Mutating a minibinder against a bacterial GNAT acetyltransferase

The target is a bacterial N-acetyltransferase of the GNAT family. The binding site spans strands, helices and loops, and offers exposed backbone, clusters of both charges and patches of nonpolar side chains.

Target sequence: MWQLKAFSELSTQELFEIYQARIAVFVVEQNCAYQEVDEKDLKALHLFAKNSQKLTAYCRIIPEQDGVHIGRVLVTKEKRGTGLAKKLMTQALTVCQQQWQSEKVYVQAQAYLQDFYQSLGFEPISEVYLEDGIPHLDMVKGE

Starting 64-residue minibinder: PDYAIIPYDDDIENMTEEEFKRRYKEFVEFYKKYGVTDPEFLKRLFLSYYGRFYEKHPSLKGFF

Predicted structure:
Amino acid sequence: MWQLKAFSELSTQELFEIYQARIAVFVVEQNCAYQEVDEKDLKALHLFAKNSQKLTAYCRIIPEQDGVHIGRVLVTKEKRGTGLAKKLMTQALTVCQQQWQSEKVYVQAQAYLQDFYQSLGFEPISEVYLEDGIPHLDMVKGE
Amino acid sequence: PDYAIIPYDDDIENMTEEEFKRRYKEFVEFYKKYGVTDPEFLKRLFLSYYGRFYEKHPSLKGFF
Repeated sequence: MWQLKAFSELSTQELFEIYQARIAVFVVEQNCAYQEVDEKDLKALHLFAKNSQKLTAYCRIIPEQDGVHIGRVLVTKEKRGTGLAKKLMTQALTVCQQQWQSEKVYVQAQAYLQDFYQSLGFEPISEVYLEDGIPHLDMVKGE
Repeated sequence: PDYAIIPYDDDIENMTEEEFKRRYKEFVEFYKKYGVTDPEFLKRLFLSYYGRFYEKHPSLKGFF
């Protein structure tokens, strides 16, 4: 069900599906023009699930000097409100613990979702700020 | 930026139209605190969380 792949392990079809989903959500649905595909994809672990051969959930997990960052967290529109986001994030946190046992885990969260991330053990570490017109805050799990 | 578009509410499938409207009011008040007040933007962002419910309930079409 869940697949975890380094960038070089992704097939061209998988990469296409991942970028199609990310653009549909972060650029088209959010009506936000920006350089969504960046060089961090090259060093990330890509975590995703499919249902009936269609991608349904995705995030990327990026090791950095200050810890591990989870980003590009999405659930496709058809699967929102079904609990899949919690399953995705729980799986991502399990990967972080298995791969980087002592590292802190960071997210750049939409501020409306603060309670969701706090229920997973994240705590705020910044004030709320606008990013592309949407309030965000930085959060961390692990000490 | 590393965005997430995820409702955290697992029981959205059992939500009532009254709950949908109540959540929108709370959503508007939440974003107002940060200076985000454009109604079209707020509608779009709210529906990125709750759009499946809205699509299944045609009686909500005039709500916004």

The binder's N-terminal loop runs past target R72 and V73, while its first two helices cover target Y112, I134 and P135. All structures and outcomes here are computed predictions, untested by experiment. Each candidate is made from and compared with the reference, the best design so far. Mutations come in groups, so no outcome can be assigned to one alone.

Bearing Y3->R/S48->Q, the binder is predicted to bind more strongly. Binder Y3 lies against target F26, E131 and H136; arginine instead meets target Y34, forms a salt bridge with D132 and pairs its backbone with R72. Binder Q48 keeps serine's backbone hydrogen bond to target R80 and adds bonds to E29, Q30 and the V25 backbone, plausibly through its longer reach. This candidate becomes the reference.

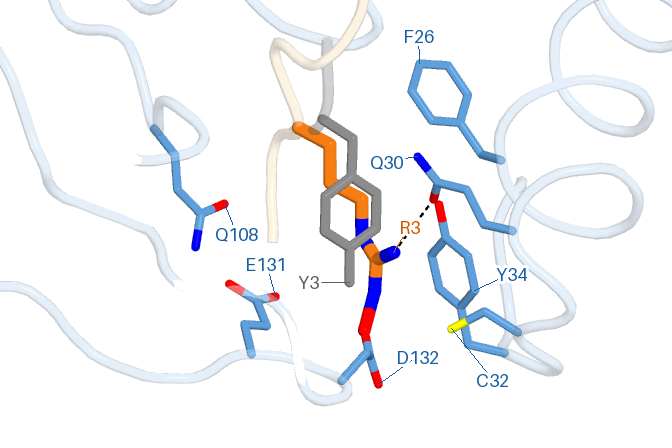
Y3->R near target F26, Y34, E131 and D132, with the old side chain gray, the new one orange and target residues blue. The close-ups each come from a single predicted structure, whose polar contacts are dashed; a bond that most other predictions lack is treated as absent in the text.

With Y8->L/F30->Y/V36->M, predicted binding weakens. Leucine gives up binder Y8's contacts with target A85, K86 and F116. Binder Y30 adds a hydrogen bond to the target A111 backbone, and binder M36 reaches target G133, but added contacts need not mean a better design. The reference stands.

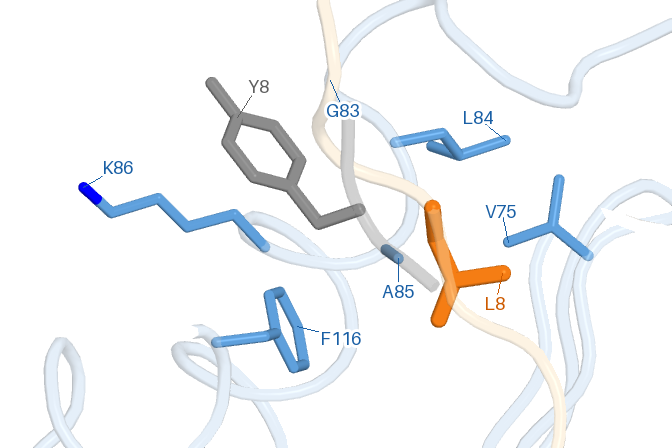
Y8->L beside target A85, K86 and F116.

What D2->E/Y8->S/Y31->F does to predicted binding is essentially nothing, and it is not kept. Binder E2 retains salt bridges to target R60 and R72 and adds K40, but approaches the negative D38. Binder F31 loses tyrosine's hydrogen bond to target Q110. Serine, like leucine, abandons binder Y8's packing, so that loss alone seems insufficient to explain the previous result.

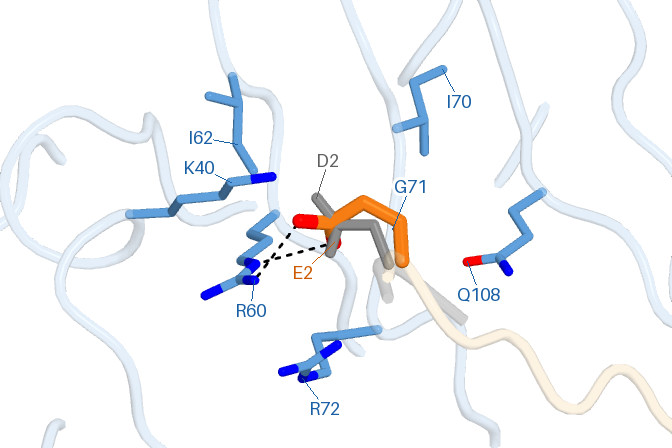
D2->E among target K40, R60, I62 and R72.

What D2->E/R3->Y/Y49->F produces in the prediction is about unaltered binding. Binder E2 preserves aspartate's salt bridges, binder Y3 replaces the salt bridge to target D132 with a hydrogen bond, and binder F49 loses a bond to target Q110 while still covering Y112 and L113. These exchanges appear tolerable together, but the reference is unchanged.

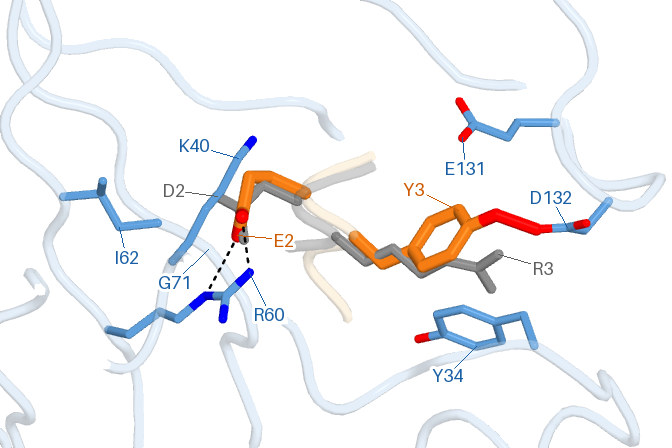
R3->Y and D2->E with target K40, R60, E131 and D132.

Set against the reference, I5->A/F30->L is predicted to bind tighter, and is carried forward. Binder A5 loses isoleucine's contact with target Q30, keeps F26 and gains a backbone hydrogen bond with V73; a smaller side chain may let the main chains approach. Binder L30 stays on target Y112 but leaves A111, while binder Y50 gains a hydrogen bond to target Y112.

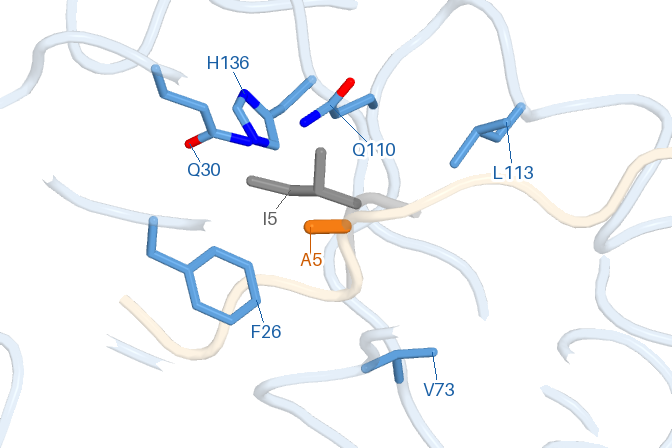
I5->A near target F26, Q30 and V73.

For the binder carrying Y31->H/R52->N, modelled association is favored over the reference. Binder H31 keeps tyrosine's contact with target P135 but not Y112. Binder R52 bonds to the backbone of target E78 and R80; the shorter asparagine bonds to that of K77 and R80. Binder E55 gains a salt bridge with target K77, and removing a positive charge may suit this basic stretch. Both mutations are kept.

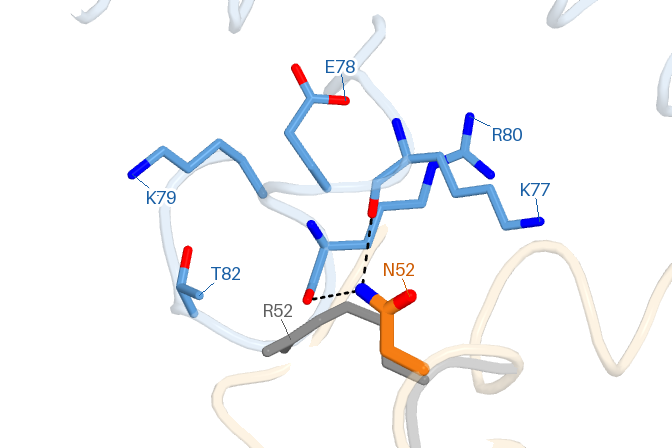
R52->N alongside target K77, E78 and R80.

Bearing I6->A/D10->L/K32->R, the binder is expected to bind more strongly. Binder I6 touches target F26, whereas alanine meets Q110 and pairs its backbone with V73, as binder A4 now also does. Binder D10 only grazes the target's G81 loop; leucine settles against target Y112, L113 and F116, a natural setting for a hydrophobic side chain. Binder position 32 makes no lasting contact either way. This is the new reference.

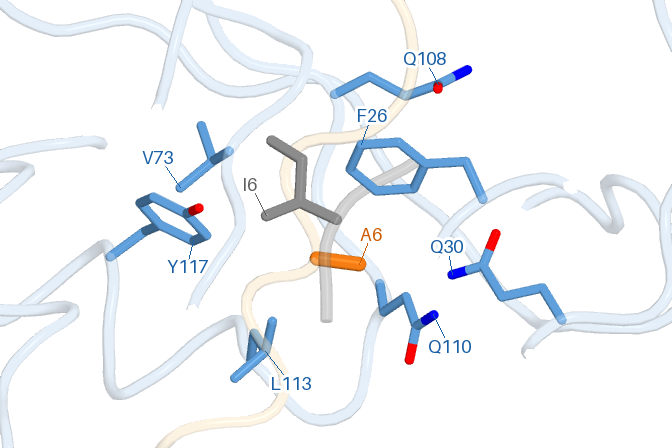
I6->A with target F26, V73 and Q110.

With A5->M/Y34->R, predicted binding weakens sharply, and the pair is dropped. Binder A5 now nestles against target V73 and V107, its backbone bonded to Q108 and Y117. Methionine loses these bonds, suggesting that it is too large for the space. Binder R34 keeps tyrosine's contacts with target V128 and P135.

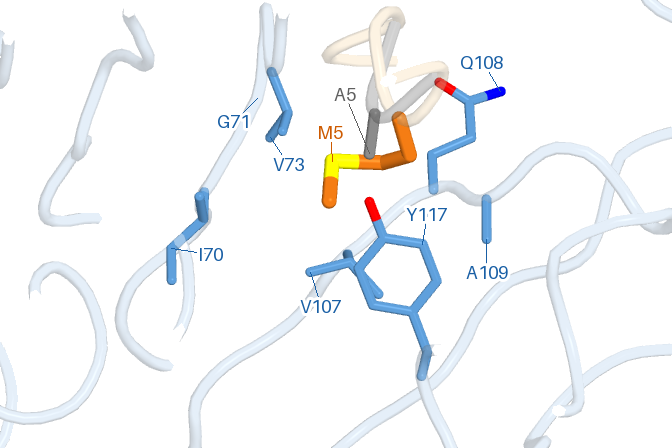
A5->M among target V73, V107, Q108 and Y117.

What I12->F/E13->G/L30->F does to computed binding is improve it, and all three join the reference. Binder F12 stays against target G81 and adds a backbone hydrogen bond to it. Binder G13 loses a marginal contact, though its flexibility may help the loop settle, as binder D11 now meets target T82 and G83. Binder F30 touches target A111 and Y112 just as leucine does.

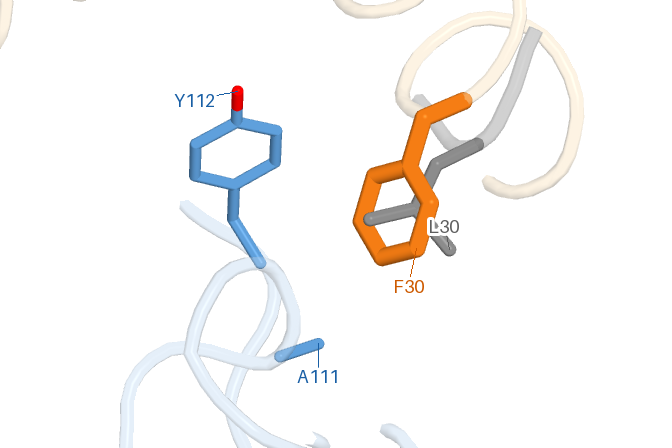
L30->F against target A111 and Y112.

What Y8->F/F27->W produces is weaker predicted binding, so the reference stays. Binder Y8 has changed surroundings since the earlier substitutions and now hydrogen-bonds to target Q30 and Q110. Phenylalanine keeps the packing but loses those bonds, suggesting that the hydroxyl is useful in this arrangement. Binder W27 rests on target Y112, as F27 does.

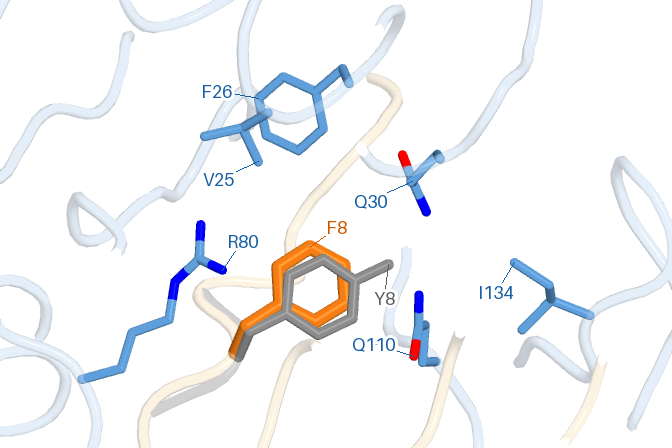
Y8->F near target V25, Q30, R80 and Q110.

Against the reference, D2->E/A5->S/L10->D is predicted to bind far more weakly, and is discarded. Binder E2 trades target R72 for K40 as a salt-bridge partner. Binder S5 loses alanine's packing and backbone bonds, so smallness alone may not suffice. Binder D10 leaves target Y112, L113 and F116, consistent with the cost of burying a charge.

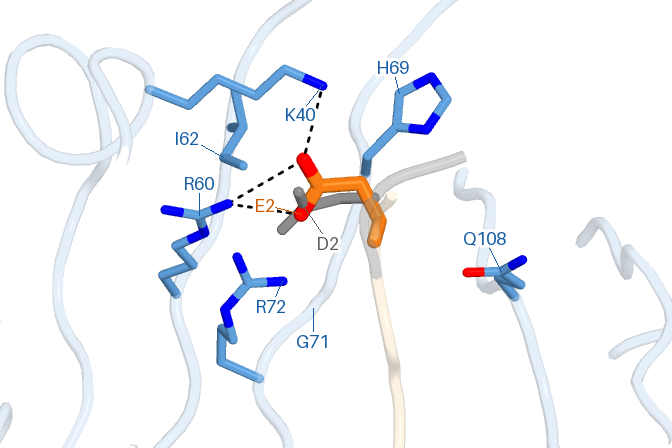
D2->E beside target K40, R60 and R72.

For the binder carrying R3->E/P7->T/F41->Y, modelled association is disfavored. Binder R3 pairs with target E131 and D132; glutamate turns instead to K40 and R60, near D38, so the charge reversal probably shifts the loop. Binder T7 gains hydrogen bonds to target V73 and Y117 but loses proline's contacts with L74, A85 and L113. Binder Y41 loses target I134. None is kept.

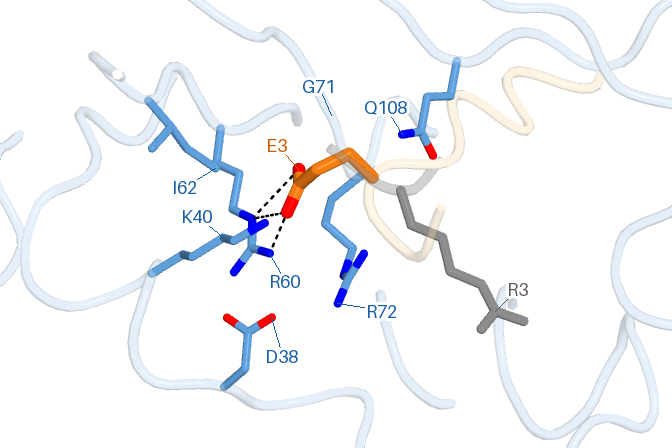
R3->E with target D38, K40 and R60.

Bearing R3->Y/L10->D, the binder is predicted to bind much less strongly, and the reference holds. Binder Y3 hydrogen-bonds to target D132 but forfeits arginine's salt bridges, and binder D10 again leaves the hydrophobic patch. Because R3->Y appears earlier in a neutral candidate, and L10->D in another large decline, losing leucine is the likelier cause.

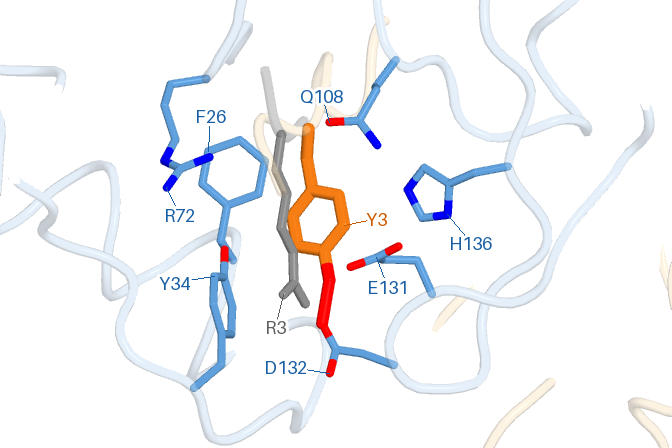
R3->Y near target Y34, E131, D132 and H136.

With F12->R/Y49->A, computed binding falls steeply, and neither mutation is retained. Binder R12 loses phenylalanine's hold on target G81. Binder A49 loses both the hydrogen bond to target Q110 and the packing against Y112 and L113. The earlier tolerance of phenylalanine at binder position 49 suggests that the ring matters more than the hydroxyl.

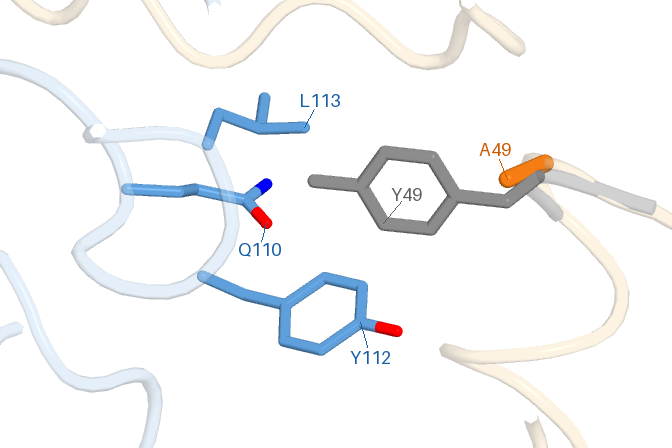
Y49->A beside target Q110, Y112 and L113.

What H31->T/R44->S does to predicted binding is reduce it. In the reference, which stays, binder H31 touches target Y112 and P135; the smaller threonine reaches only P135. Neither residue at binder position 44 makes a lasting contact, so the contacts offer only a partial explanation.

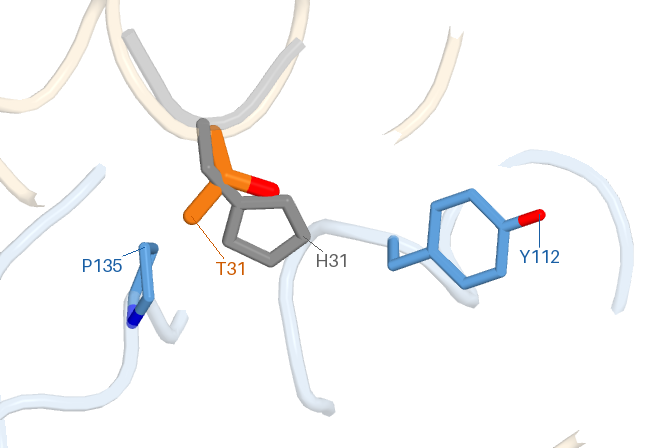
H31->T with target Y112 and P135.

What D2->Y/V36->A produces is weaker modelled binding, and the candidate is set aside. Tyrosine lacks the charge that pairs binder D2 with target R60 and R72, and only brushes the surface. Binder A36 still touches target P135, which makes position 2 the more probable source of the decline.

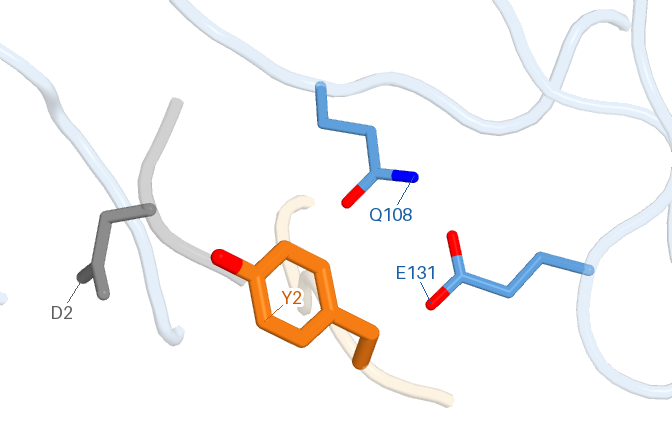
D2->Y near target Q108 and E131, with the old binder laid onto the new pose.

Compared with the reference, D2->N/L45->R is predicted to bind more weakly, and is not adopted. Binder N2 is about the size of aspartate yet also loses the salt bridges, pointing to a need for charge. Binder R45 keeps target I134 and adds hydrogen bonds to the E29 and Q30 backbone. As in several other declines, binder P1 leaves target Y106 and V107, hinting that the loop's contacts depend on one another.

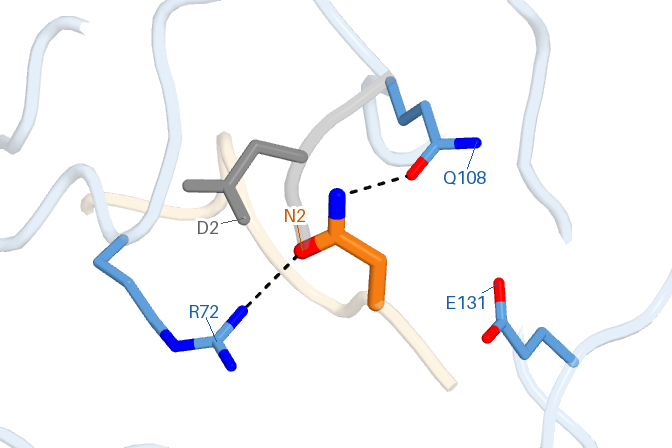
D2->N near target R72, Q108 and E131, with the old binder superimposed on the new pose.

The best design overall is the reference established by I12->F/E13->G/L30->F. It differs from the start by Y3->R/I5->A/I6->A/D10->L/I12->F/E13->G/Y31->H/K32->R/S48->Q/R52->N, has a confidently modelled interface, and is predicted to bind far better.

Final sequence: PDRAAAPYDLDFGNMTEEEFKRRYKEFVEFHRKYGVTDPEFLKRLFLQYYGNFYEKHPSLKGFF

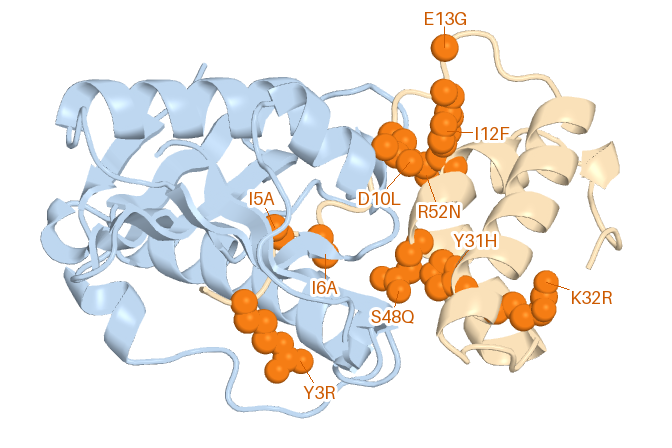
The final complex, with the target pale blue, the binder pale orange and side chains that differ from the start as orange spheres.

The predictions favor a binder whose N-terminal loop lies close enough to pair with the target's backbone. That loop does best with an acid at position 2 for target R60 and R72, arginine at 3 for target E131 and D132, and alanines at 5 and 6 beside target V73. Further along, binder P7 supplies nonpolar packing, binder Y8 bonds to target Q30 and Q110, and binder D9 and F12 engage the backbone around target G81. Binder position 10 favors a hydrophobic side chain against target Y112, L113 and F116.

On the binder's helices, the predictions favor rings at 27, 31, 49 and 50 around target Y112, phenylalanine or leucine at 30, and neutral amides at 48 and 52. They argue against bulk or polarity at binder position 5, losing the charge at 2, an acid at 3 or 10, and removing the rings at 12 and 49 together, although each preference is inferred from mutations made in combination.